The target was the UPF0225 protein Asuc_0343 from Actinobacillus succinogenes.

Target sequence: MTALCPCQSGLDYADCCEPFHSFKTCPQTAEQLMRSRYCAYVLKNIDYVIQTTVPGQQAQLDKTLLQDWANDTSWTGLQIVRHQPAVSKIHSKVEFNAFFKVNDEKQTHNENSLFVKIDGRWYFVDSTVELPNQKHPCLCGSGKKFKHCCGAYL

Starting minibinder: MEELLRQLREALEEFDRQVRLHIRLLDEKGGSMSGKEIIKRVIGFKIIMFFLTLEIRRIVRKIKRKAQKMEQ

Predicted complex (target, then binder):
Amino acid sequence: MTALCPCQSGLDYADCCEPFHSFKTCPQTAEQLMRSRYCAYVLKNIDYVIQTTVPGQQAQLDKTLLQDWANDTSWTGLQIVRHQPAVSKIHSKVEFNAFFKVNDEKQTHNENSLFVKIDGRWYFVDSTVELPNQKHPCLCGSGKKFKHCCGAYL
Amino acid sequence: MEELLRQLREALEEFDRQVRLHIRLLDEKGGSMSGKEIIKRVIGFKIIMFFLTLEIRRIVRKIKRKAQKMEQ
Repeated sequence: MTALCPCQSGLDYADCCEPFHSFKTCPQTAEQLMRSRYCAYVLKNIDYVIQTTVPGQQAQLDKTLLQDWANDTSWTGLQIVRHQPAVSKIHSKVEFNAFFKVNDEKQTHNENSLFVKIDGRWYFVDSTVELPNQKHPCLCGSGKKFKHCCGAYL
Repeated sequence: MEELLRQLREALEEFDRQVRLHIRLLDEKGGSMSGKEIIKRVIGFKIIMFFLTLEIRRIVRKIKRKAQKMEQ
């Protein structure tokens, strides 16, 4: 019996997130992507976290910082609070609670994350790094102004 | 804008509370803790502060965007 996937899907890792982490397949929904990114954090796979962030933001991510943080965090669960699969034709939002422990005390990280589909693949939009000005082209590469694209949903 | 400023204040107050709690722990019990216990506490503090920092950054980014829209 193989280990259950950390993403809380109820499936074994080999049948759930492993194909995504090995880039054999890609998530078909923003929720699948979010679960696979949580799983990657649990397994300390920061390369996957970076590769599934909007390409235009990847150079802004600090791999060493993310790796240290992942190494130090003891994740204990994940709960999907709300999934909005189509806030636009190419945008989805997923609100979740990620649970972890600090000094044996339960902690909760709530996040309502924005995801955008680029060339048929879903990516996480990181709002903690620098974002384009409102009138500048969107970070997703669509050619639309940021305020009329990803910026409208952040 | 007023809601975003309220959210920022609340996040900053929690940041301050966590810093003061950690300092108090070190002052009151640091001399009696083993090195392993100290490391565990420092790592726990670092993780909590990382999440608070992320939250503050998100709020500040929203404030910046809102301020830019108000200037148009």

All structures and binding changes described here were predicted by computer, not measured.

## Mutant 1: F50V

F50V, in the binder's second helix, was predicted to leave binding about the same. Neither design could be placed reliably on the target, so there were no contacts to compare. The starting design remained the parent.

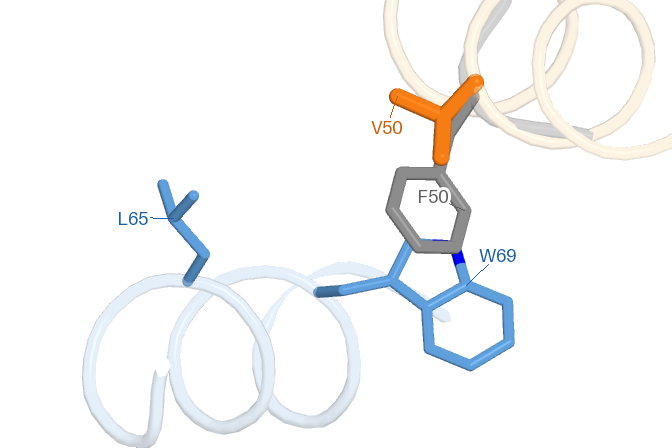
F50V with target Leu65 and Trp69, showing the old side chain in gray, the new one in orange and target residues in blue. Each close-up shows one of several predicted models, with close polar atoms joined by dashes; the text counts only contacts that most of the models share.

## Mutant 2: F51Y

F51Y added a hydroxyl to the neighboring ring and was predicted, with some doubt, to impair binding. Its placement was also uncertain, leaving the result unexplained. Phe51 stayed.

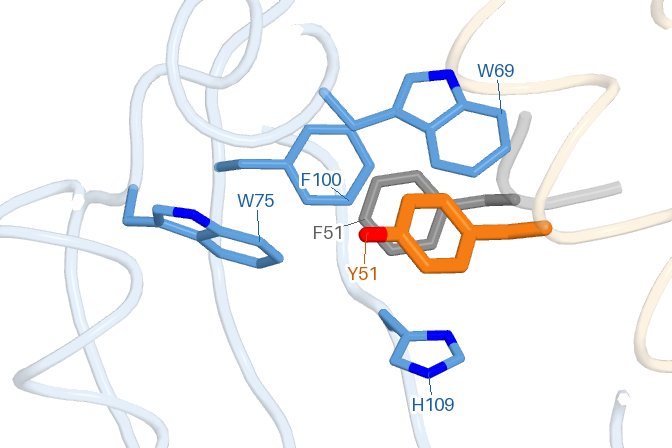
F51Y with target Trp69, Trp75, Phe100 and His109.

## Mutant 3: R61N

With R61N, farther along helix 2, the design was predicted to bind far more tightly. Unlike its parent, it took up a well-defined position, with Asn61 hydrogen-bonded to the backbone of target Ser127 and Val129 and resting against Leu131. A short, neutral amide probably suited this stretch of backbone better than a long, charged arginine. This mutant became the parent.

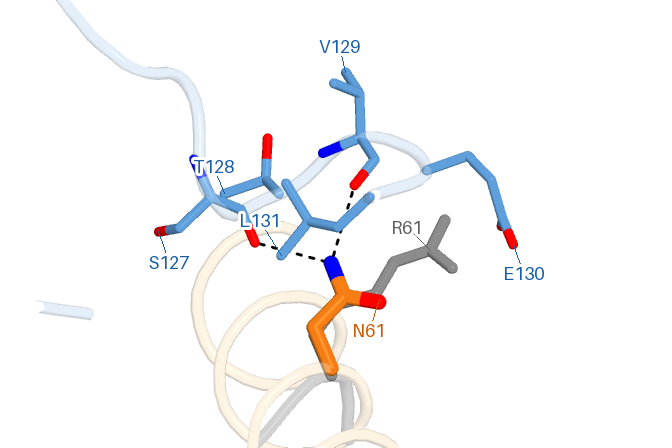
R61N with target residues Ser127 through Leu131.

## Mutant 4: K46H

K46H, earlier in the same helix, was predicted to be damaging. Lys46 had formed salt bridges with target Asp68 and Asp72, whereas histidine, shorter and mostly uncharged, found no lasting partner. Binder Lys40 also lost its bridge to target Asp104, and binder Arg65 its contacts with target Leu154. The acidic pair seemed to need lysine's reach and charge, and Lys46 was retained.

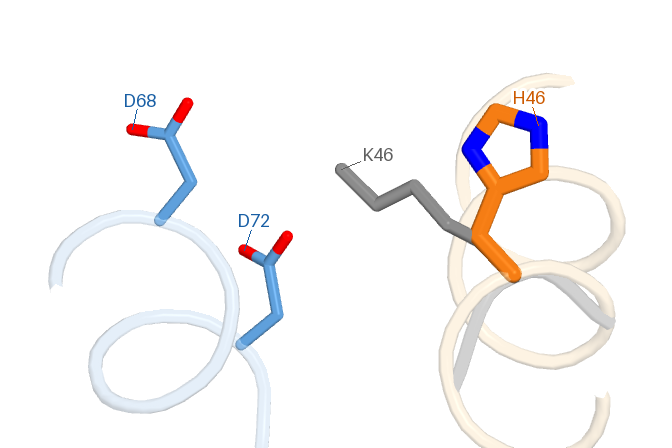
K46H with target Asp68 and Asp72.

## Mutant 5: R57H

The R57H mutant was predicted to bind more weakly and was set aside. Both side chains lay against target Thr128 from the middle of helix 2, although binder Ile47 lost touch with target Val102. The local contacts did not explain the decline.

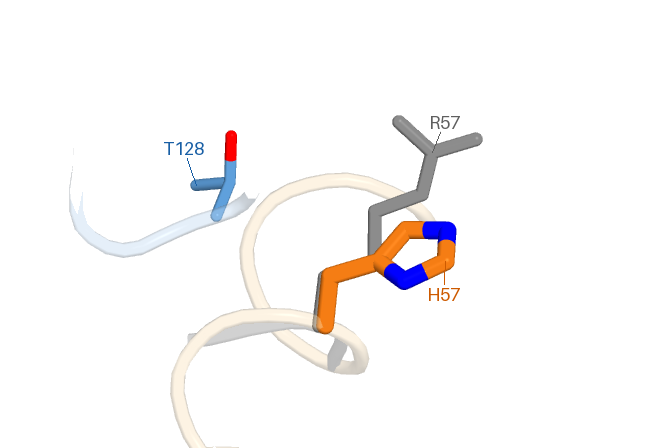
R57H beside target Thr128.

## Mutant 6: K64R

K64R, late in helix 2, was predicted to be tolerated, with no gain. Arginine kept the positive charge but not lysine's salt bridge to target Glu130, and binder Gln68 parted from target Asn133. Those contacts apparently contributed little. The parent was unchanged.

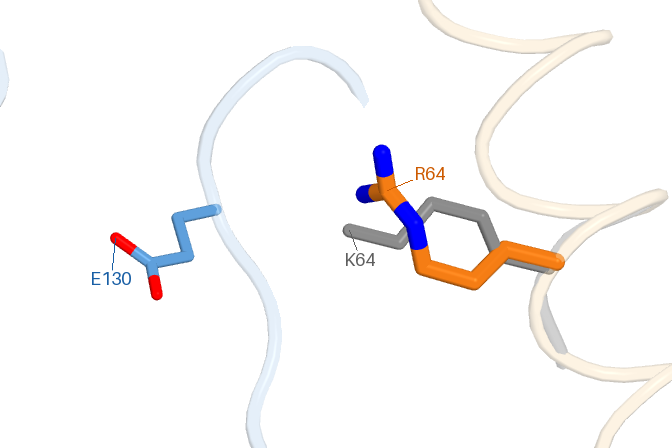
K64R beside target Glu130.

## Mutant 7: I48L

Predicted binding held steady with I48L. Ile48 had touched Val102 on a target strand, and leucine kept that contact while also reaching Gln107. Either hydrophobic shape seemed adequate, and Ile48 stayed.

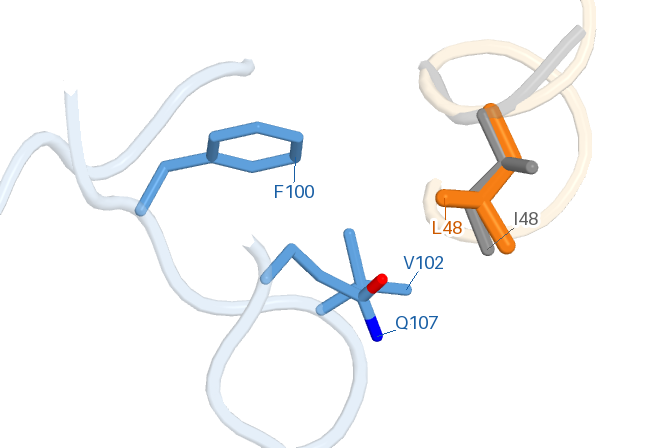
I48L with target Phe100, Val102 and Gln107.

## Mutant 8: N61L

N61L was predicted to impair binding. Leucine leaned on target Thr128 and Val129 but lacked asparagine's hydrogen bonds to the backbone. Binder Arg57 lost its packing against Thr128, while binder Arg65 gained target Leu131 but gave up Gln134 and its hydrogen bond to Leu154. Since leucine is close to asparagine in size, the missing amide was the likely cause. Asn61 was kept.

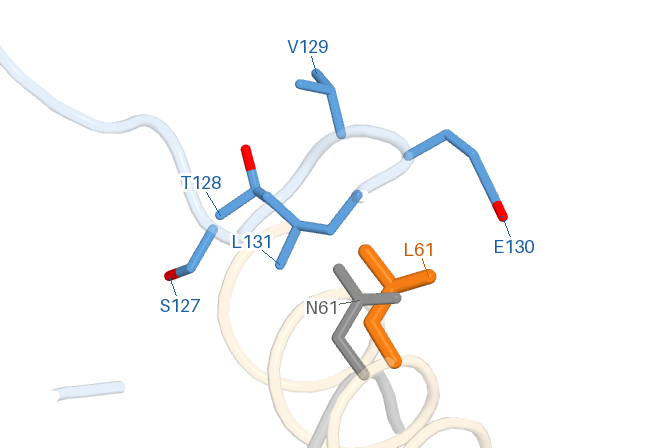
N61L with target residues Ser127 through Leu131.

## Mutant 9: F50V

F50V, this time in the parent carrying Asn61, was again predicted to be neutral. Phe50 had spanned Leu65 and Trp69 on a target helix, while the smaller valine reached only Trp69. Binder Ile47 and Gln68 also lost contact with target Val102 and Asn133, respectively. The full ring appeared dispensable, but the change was not carried forward.

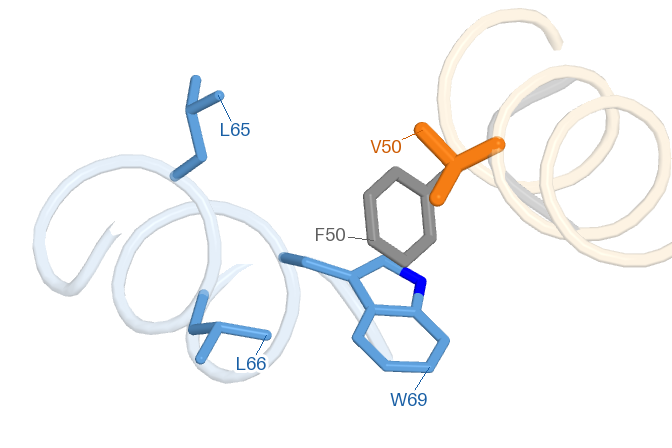
F50V with target Leu65, Leu66 and Trp69.

## Mutant 10: K69D

K69D reversed a charge near the binder's C-terminus and was predicted to improve binding. Lys69 had only grazed target Gln134, whereas aspartate sat against it and formed a hydrogen bond. The short carboxylate was probably well placed to accept that bond from the glutamine. This mutant became the parent.

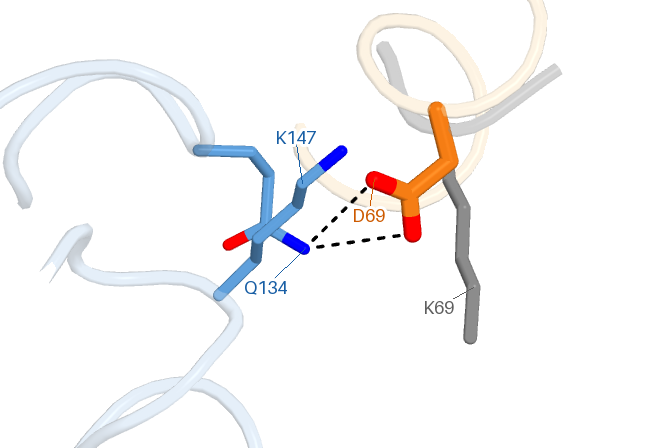
K69D with target Gln134 and Lys147.

## Mutant 11: I47R

I47R was predicted to be severely damaging. Ile47 had lain against target Asp72 and Val102; arginine hydrogen-bonded to Thr73 and touched Trp75, Phe100 and Val102. New contacts appeared elsewhere, but binder Phe50 lost target Leu65 and binder Phe51 lost target Trp69. A long, charged side chain in this largely hydrophobic patch probably disturbed the neighboring packing. The change was dropped.

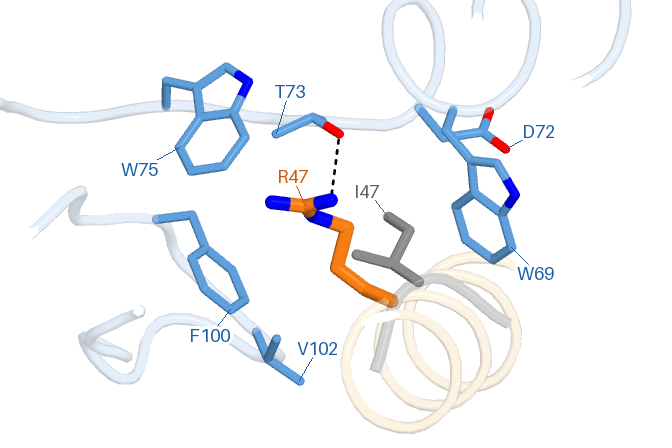
I47R with target Trp69, Asp72, Thr73, Trp75, Phe100 and Val102.

## Mutant 12: L54M

L54M, midway along helix 2, made little difference to predicted binding. Both side chains rested on target Thr128. Gains elsewhere, including a salt bridge from binder Arg58 to target Glu111, may have offset losses such as the bridge from binder Lys40 to target Asp104. Leu54 remained.

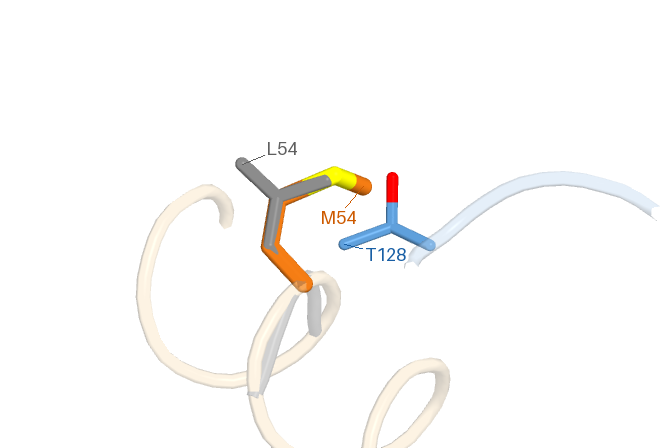
L54M beside target Thr128.

## Mutant 13: N61Y

The N61Y mutant was predicted to bind far more weakly. Tyrosine still touched target Leu131, reached Phe146 and Leu154, and hydrogen-bonded to the backbone of Gly151, but the bonds to Ser127 and Val129 were gone. Contacts shifted along the helix, with binder Arg58 gaining some and Phe50, Arg57 and Arg65 losing others. Like the original arginine, tyrosine seemed too large for a site suited to a small amide. Asn61 stayed.

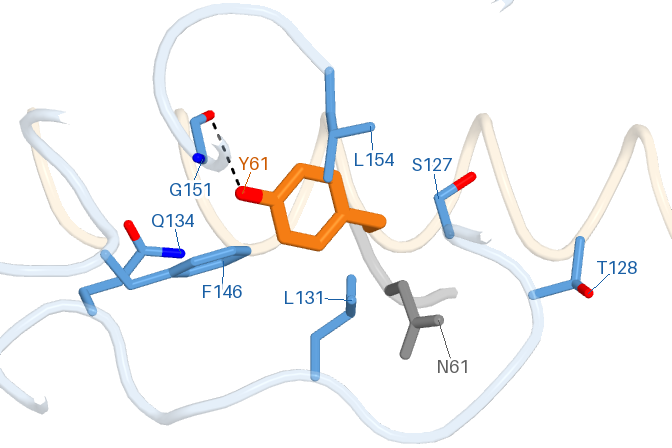
N61Y with target residues including Ser127, Leu131, Phe146, Gly151 and Leu154.

## Mutant 14: I47V

I47V was predicted to be slightly advantageous. Valine kept isoleucine's contact with target Asp72 and exchanged Val102 for Thr73 and Phe100. Smaller by one carbon but still nonpolar, it may have fitted a little more easily into the patch where arginine had fared poorly. This mutant became the parent.

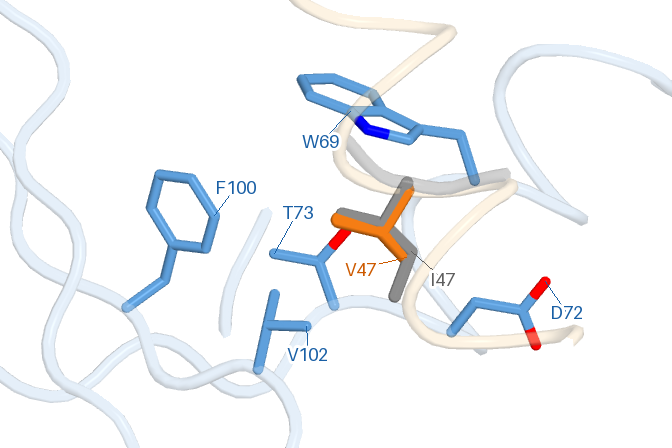
I47V with target Trp69, Asp72, Thr73, Phe100 and Val102.

## Mutant 15: Q68E

No appreciable change in binding was predicted for Q68E, near the end of helix 2. Like glutamine, glutamate lay against target Asn133 and Gln134 and hydrogen-bonded to the latter's backbone, which may explain the tolerance. Binder Gln72 gained a hydrogen bond to target Lys147, while binder Lys40 and Arg65 lost polar contacts. Gln68 was retained.

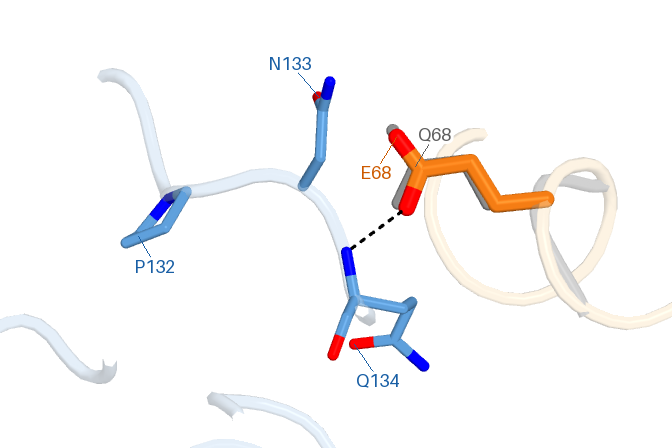
Q68E with target Pro132, Asn133 and Gln134.

## Mutant 16: L54N

L54N was predicted to be tolerated without improving binding. Asparagine touched target Thr128 as leucine and methionine had, suggesting that the position did not require a hydrophobic side chain. Binder Arg58 gained contacts with target Glu111 and Thr128, while binder Arg57 and Arg65 lost some of theirs. The parent stood.

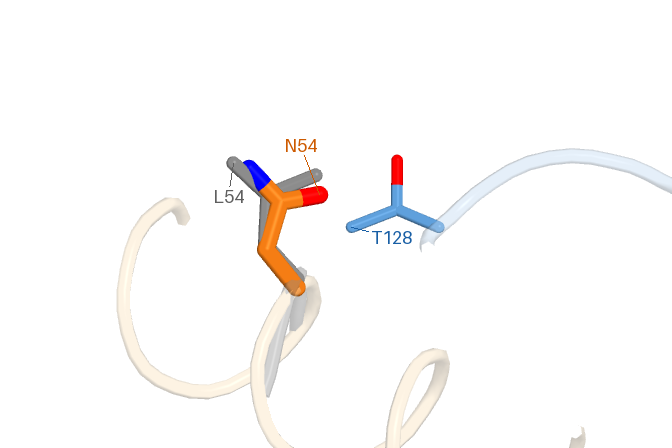
L54N beside target Thr128.

## Final design

The best design combined R61N, K69D and I47V and was predicted to bind far more tightly than the start.

Final sequence: MEELLRQLREALEEFDRQVRLHIRLLDEKGGSMSGKEIIKRVIGFKVIMFFLTLEIRRIVNKIKRKAQDMEQ

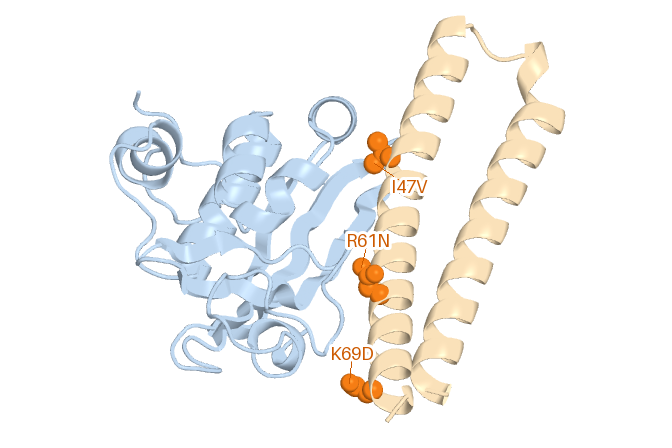
The final complex, with the target in pale blue, the binder in pale orange and side chains that differ from the start as orange spheres.

## What the target favored

The predictions favored an interface carried by binder helix 2, above all by a small amide at position 61 bonding to the backbone of target Ser127 and Val129. Toward the helix's start, they favored Lys46 against target Asp68 and Asp72, and a compact nonpolar residue at 47. Binder Phe51 met target Trp69, Trp75, Phe100 and His109, though its only substitution gave an uncertain result.

Farther along, arginine was preferred to histidine at 57, and aspartate to lysine at 69, facing target Gln134. Binder Arg65 contacted target Leu131, Gln134, Phe146 and Leu154 but was never varied. Binder positions 48, 50, 54, 64 and 68 accepted the alternatives tried.

The predictions argued against bulky or nonpolar residues at 61, histidine at 46 and arginine at 47, even when these made new contacts.